# Redesigning a minibinder against pyridoxamine 5'-phosphate oxidase

Target, pyridoxamine 5'-phosphate oxidase: MNDDELKTVRDIMTDVRVAMLTSTGEDGTLRSRPLTTQDVEFDGEAWFFVSRDADVAKEVAARPDVNVAYSGSSSWLSLAGRAEIVVDRERKRKYWNNFVEAWFPDGKEDDSVVLLKVSGTSAEYWAGAGRVAALVDMAKARLTGTRPSDAGDSNTVEL

Starting binder: SNEFDAVLANYKEMSRDYQEAIDYLEGELKNGNYSPKQKALGKQIIREFREHKRQIDEMYAISERPKAKVEAQ

Structure prediction before any mutation:
């Protein structure tokens, strides 16, 4: 993976922030829930706060293969990886922020709040044309009776 | 980065992008070789974009006021 591809993945993660993490339940059911990606420069690992008692924590401990999907207004990222529950008080304090405090009001000393690490194995992203270009293309298509351009970047990168 | 700051920045970026698209299309209709029917449709599209921009600007104003009031308290 080159520096431009890694930068694109990082930009999508920071622009969207909230991802749907999909895990496998005990009955084989795929379940997704929104999680906020922590502000840590992505170098193959993404970090989330979860309750130790949440279903997602139990599911990934038993079945670590997950998908983390970011869906923005003009960009999308699918991160395949393996999840691990991390109990690390120093790292928890380091990543703690006001947004996390809103979800976990007992604070960074709340032992029920743990980290979930996703070690990425591959990422696929779609970066659509910028919003201006998309609006102009759709308007021109209406003026001329043609289909709007579907221009955008799609790439799969190994992590 | 604060999640609320990112949402507000996205509204401002959307508003700016709509205005830039409007400006481009106005230039196209003025300088381009469009039929009268196409020019009429182009003006309609520009009105639609202006309405969307107005709605986005209103959403920004609503979102900014509640956040700013809470922080001030």
């Amino acid at each position: 993976m080159n520096d431009d591809e890694l930068k694109t993945v990082r930009d999508i993660m920071t622009d969207v922030r909230v991802a749907m993490l999909t895990s496998t339940g005990e009955d084989g059911t795929l379940r997704s829930r929104p999680l906020t990606t922590q502000d840590v420069e992505f170098d193959g690992e993404a970090w989330f706060f979860v309750s130790r008692d949440a279903d997602v924590a139990k599911e990934v401990a038993a079945r670590p293969d997950v998908n983390v999907a970011y869906s923005g207004s003009s960009s999308w990222l699918s991160l395949a990886g393996r999840a691990e529950i991390v109990v690390d008080r120093e790292r928890k304090r380091k990543y703690w922020n006001n947004f996390v405090e809103a979800w976990f009001p007992d604070g960074k000393e709340d032992d029920s709040v743990v980290l979930l690490k996703v070690s990425g194995t591959s990422a696929e992203y779609w970066a659509g044309a910028g919003r201006v270009a998309a609006l102009v293309d759709m308007a021109k298509a209406r003026l001329t009776g043609t289909r709007p351009s579907d221009a955008g970047d799609s790439n799969t990168v190994e992590l | 980065s604060n999640e609320f700051d990112a949402v507000l920045a996205n509204y401002k970026e959307m508003s700016r992008d709509y205005q830039e698209a409007i400006d481009y299309l106005e230039g196209e209709l003025k300088n381009g070789n469009y039929s009268p029917k196409q020019k009429a449709l182009g003006k309609q599209i520009i009105r639609e974009f202006r309405e969307h921009k107005r709605q986005i600007d209103e959403m920004y104003a609503i979102s900014e006021r509640p956040k700013a009031k809470v922080e001030a308290q």

All structures and outcomes described here are computed predictions, which may be plausible but have not been verified by measurement.

## 1. L25W

With L25W in place, the binder was predicted to match the incumbent, which at this stage was the starting design. Neither could be placed reliably on the target, so the larger side chain in helix 1 had no contacts to interpret. L25 stayed.

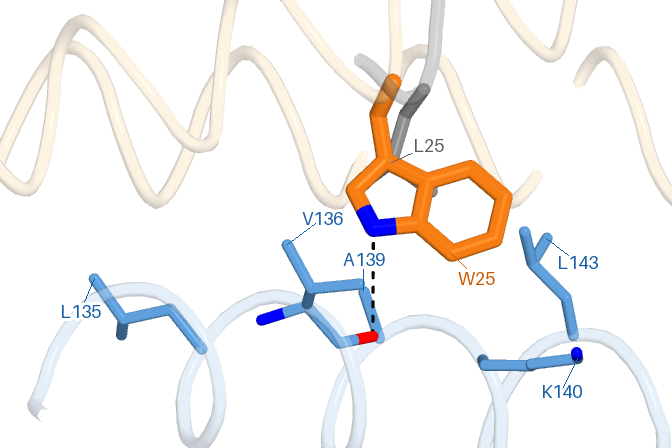
L25W near target L135, V136, A139, K140 and L143, with the old side chain gray, the new one orange and target residues blue. Dashes in these pictures mark polar contacts in a single prediction; the text counts only contacts that most of the models share.

## 2. Y24R

Variant Y24R left predicted affinity about level with the incumbent's. Trading an aromatic ring in helix 1 for a positive charge still gave no well-defined binding mode, and the replacement was dropped.

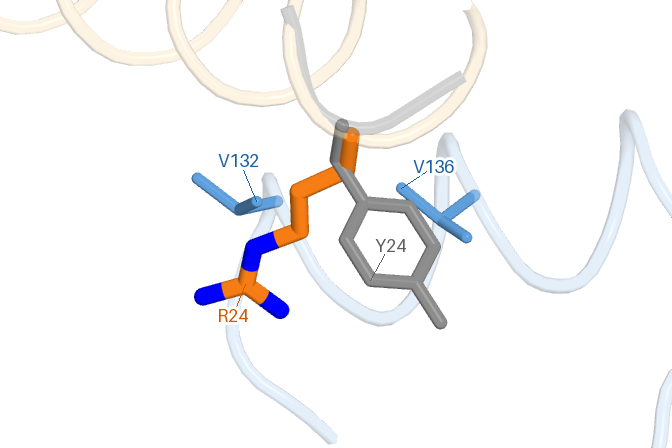
Y24R beside target V132 and V136.

## 3. E13T

Next to the incumbent, the E13T variant was predicted to bind about equally well. Removing this negative charge from helix 1 left the binder's placement uncertain, and the starting design stood.

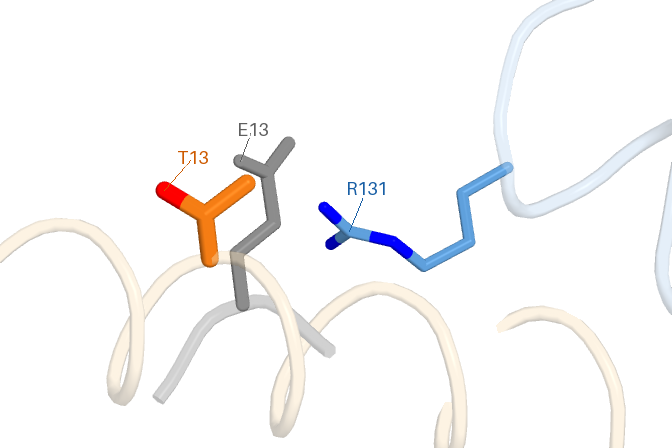
E13T near target R131.

## 4. N10E/P66L

With N10E/P66L in place, the binder was predicted to outperform the incumbent, and a credible complex emerged. In helix 1, E10 lay against target V16, R17 and V18 and hydrogen-bonded to the backbone of R17 and V18. In helix 2, L66 rested on target A102 and W103.

A carboxylate is a good acceptor for exposed backbone NH groups, while leucine offers a nonpolar surface and favors a helix more than proline does. Either replacement could have mattered, since neither was tested alone. Both were carried forward.

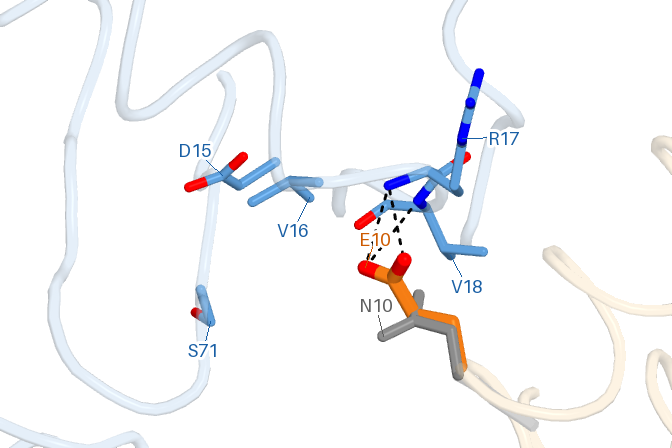
N10E beside target D15, V16, R17, V18 and S71.

## 5. V7L/F49K

Variant V7L/F49K lowered predicted affinity sharply relative to the incumbent, and the complex became uncertain again. Binder V7, in helix 1, had touched target T36 and F99, while F49, in helix 2, had covered target L135 and A139. Lysine probably suited that nonpolar patch poorly, but the longer leucine might also have crowded its site. Both were rejected.

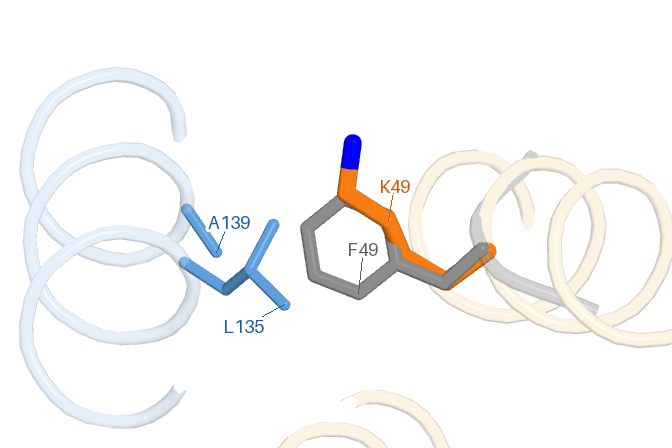
F49K near target L135 and A139.

## 6. S63N

Next to the incumbent, the S63N variant was predicted to bind better. Serine in helix 2 had only grazed target F99 and W103, whereas asparagine lay against W103 and hydrogen-bonded to it. The longer polar side chain apparently reached a partner that serine could not, outweighing a lost contact between binder Q55 and target P34. S63N was kept.

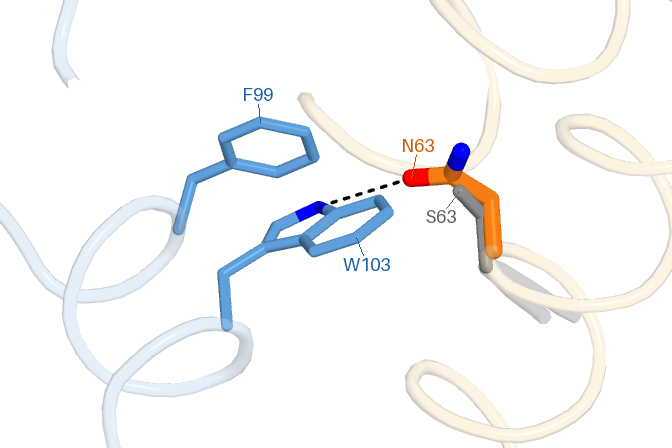
S63N beside target F99 and W103.

## 7. H52N

With H52N in place, the binder was predicted to outperform the incumbent by a wide margin. Histidine in helix 2 had touched target M20 and S32 and hydrogen-bonded to S32. Asparagine retained only the M20 contact, but elsewhere binder Y18 now met target R131, and binder Q55 met target R33.

The smaller side chain may have let both helices settle more favorably, at the price of a local hydrogen bond. This variant became the incumbent.

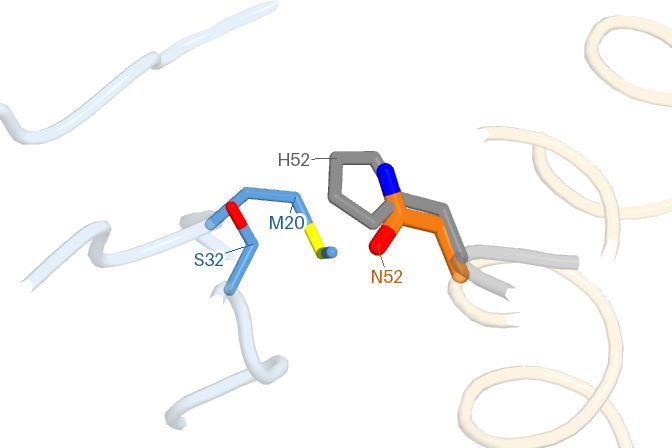
H52N beside target M20 and S32.

## 8. L66F

Variant L66F brought a large drop in predicted affinity from the incumbent's. Phenylalanine touched target A102 and W103 just as leucine had, so the contacts did not explain the loss. The rigid ring may have fitted that surface less well. L66 stayed.

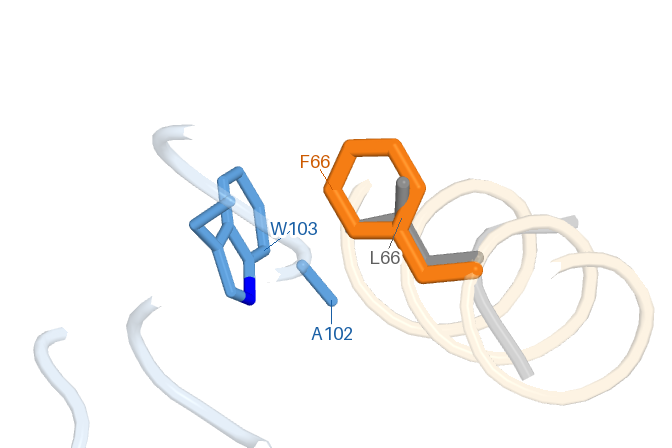
L66F beside target A102 and W103.

## 9. Q55F

Next to the incumbent, the Q55F variant was predicted to bind far worse. Glutamine in helix 2 had hydrogen-bonded to the backbone of target S32 and lain along R33 and P34. Of these partners, phenylalanine kept only P34. Binder I56 gained contact with target M20, but binder Y18 lost target R131.

A phenyl ring cannot replace an amide's hydrogen bond, which probably mattered at this exposed stretch of target strand. Q55 was retained.

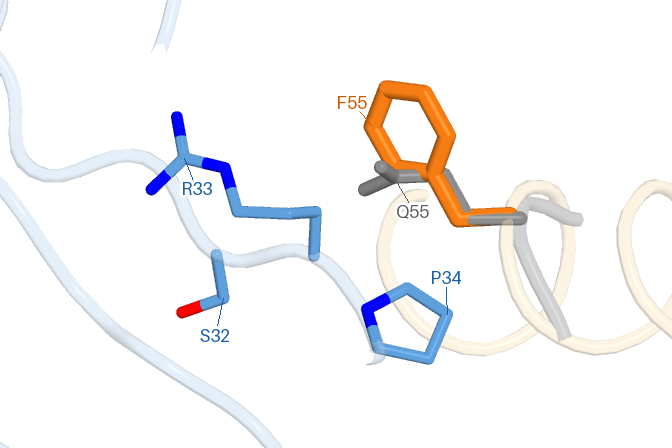
Q55F beside target S32, R33 and P34.

## 10. A21F

With A21F in place, the binder was predicted to underperform the incumbent. Alanine in helix 1 had touched target L135, and phenylalanine reached V136 and A139 as well. However, binder L25, I45 and F49 all lost contact with target A139. The ring seemed to act as a wedge, gaining contacts at its neighbors' expense, and it was discarded.

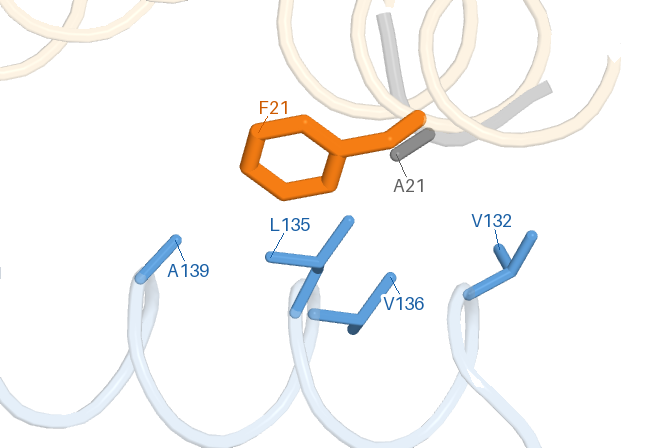
A21F beside target V132, L135, V136 and A139.

## 11. N52I

Variant N52I reduced predicted affinity greatly relative to the incumbent. Isoleucine kept the contact with target M20 and added S32, while binder Y18 lost target R131. Like the original histidine, it touched more of the target locally than asparagine did, yet fared worse. Its branched, nonpolar shape may have hindered close seating of the helices. N52 stayed.

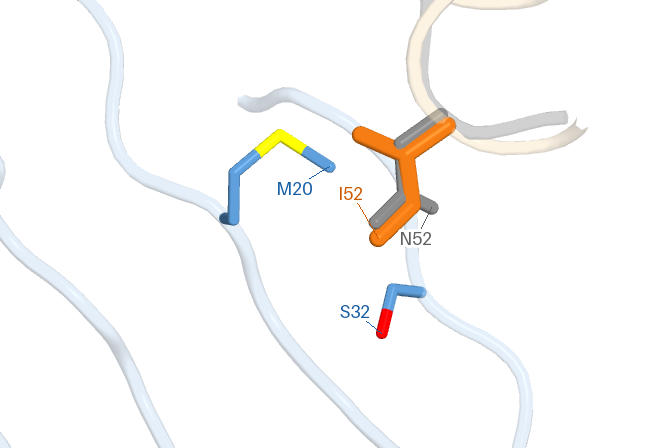
N52I beside target M20 and S32.

## 12. F49S

Next to the incumbent, the F49S variant was predicted to bind worse. Phenylalanine had covered target L135 and A139, whereas serine made no lasting contact with the target. This single replacement suggested that the patch needed a sizable hydrophobic partner, consistent with the earlier loss when F49K accompanied V7L. F49 was retained.

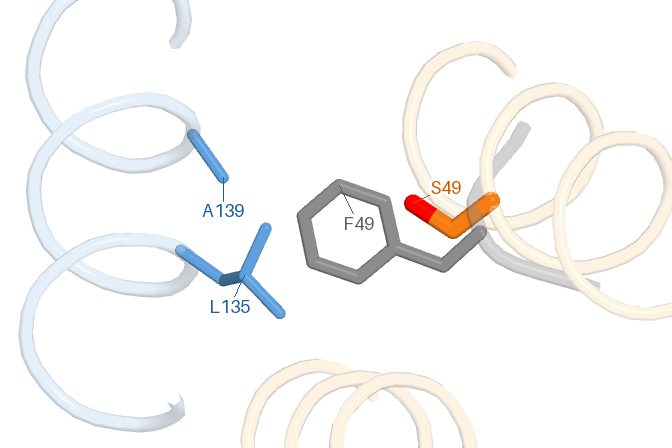
F49S near target L135 and A139.

## 13. I62K

With I62K in place, the binder was predicted to roughly match the incumbent. Both side chains at this helix 2 position rested against target W103. Lysine's hydrocarbon stem could plausibly stand in for isoleucine while its charge stayed in water. With no clear gain, I62 stayed.

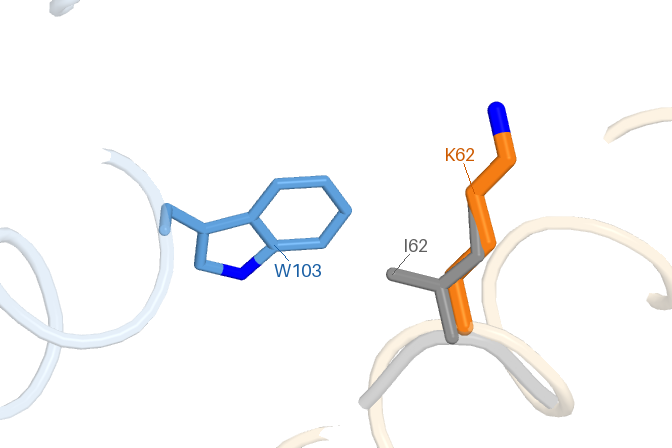
I62K beside target W103.

## 14. L25E/G42W

Variant L25E/G42W decreased predicted affinity relative to the incumbent. Binder L25 had rested on target A139, which glutamate only brushed. In helix 2, G42 had scarcely reached target L143, whereas tryptophan contacted A139, K140 and L143.

Farther away, binder E13 gained a salt bridge to target R131, but binder M14 and Y18 lost contact with that arginine, and binder E10 with target V18. The added bulk, the new charge or both may have shifted helix 1. Neither replacement was kept.

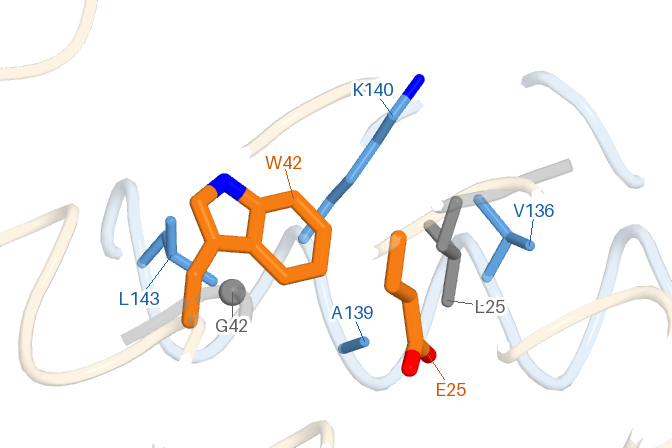
L25E/G42W beside target V136, A139, K140 and L143.

## 15. Y24V

Next to the incumbent, the Y24V variant was predicted to bind about as well. Valine preserved tyrosine's contact with target V136, suggesting that a modest nonpolar surface was enough there. The incumbent was unchanged.

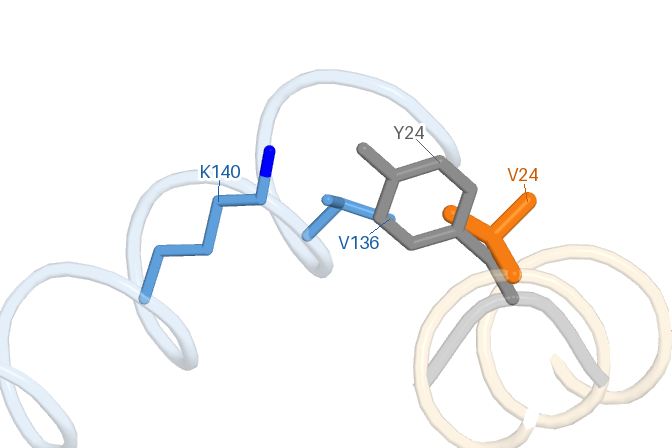
Y24V near target V136 and K140.

## 16. Y24R/N52E

With Y24R/N52E in place, the binder was predicted to fall far short of the incumbent. R24 kept tyrosine's contact with target V136 and added V132. E52 still touched target M20, but binder Y18 again lost target R131.

A longer, charged side chain beside M20 was the likelier cause, since position 52 had been sensitive and position 24 had tolerated valine. That remained an inference, because Y24R had been tested alone only in a binder with no defined placement. Both replacements were rejected.

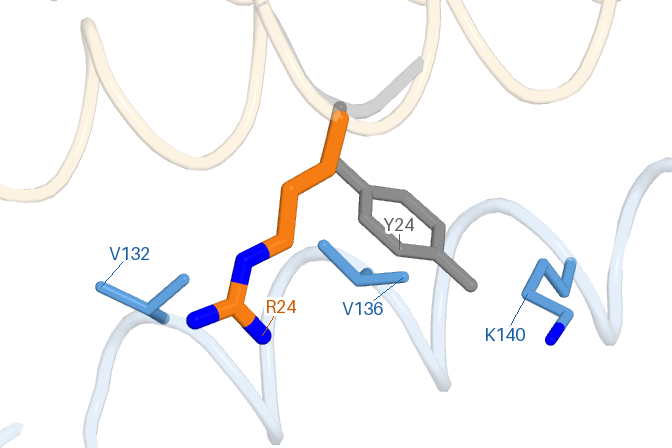
Y24R near target V132, V136 and K140.

## What the target wants from a binder

The best design carried N10E/H52N/S63N/P66L and was predicted to bind far better than the starting one.

Final binder: SNEFDAVLAEYKEMSRDYQEAIDYLEGELKNGNYSPKQKALGKQIIREFRENKRQIDEMYAINERLKAKVEAQ

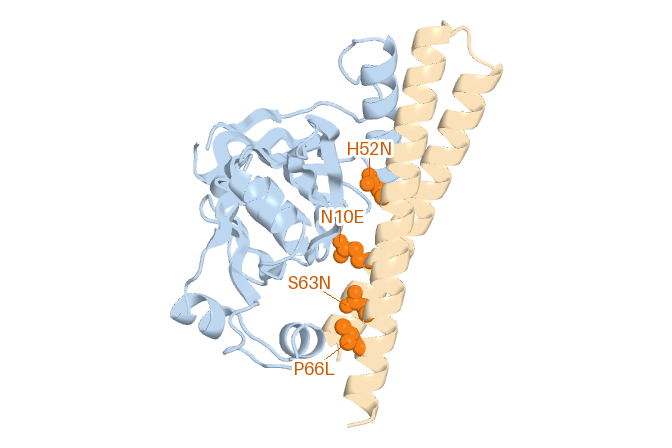
The final complex, with the target pale blue, the binder pale orange and side chains that differ from the start shown as orange spheres.

Along the target's strands and adjoining loop, the predictions favor precisely placed polar groups. Binder E10 hydrogen-bonded to the backbone of target R17 and V18, and binder Q55 to that of target S32. Beside target M20, position 52 did best with a small, neutral amide.

Around target F99, A102 and W103, they favor nonpolar cover from binder F4, V7, M59 and L66, with a hydrogen bond from binder N63 to the tryptophan. Position 62 accepted either isoleucine or lysine.

Along the target helix from R131 to L143, they favor a large hydrophobe at binder position 49 and a small residue at 21, supported by binder L25 and I45. Position 24 was more forgiving. Contact between binder Y18 and target R131 accompanied the large gain from H52N and vanished in several poorer variants, though its role was never tested directly. Salt bridges from binder E3, D17 and E48 to target R17, R131 and R142, respectively, were likewise modelled but untested.

The predictions argue against phenylalanine at binder positions 21, 55 and 66, histidine or isoleucine at 52, and the loss of hydrophobic bulk at 49. They favor judging a replacement by the whole interface, since a side chain that gained contacts of its own often cost others elsewhere.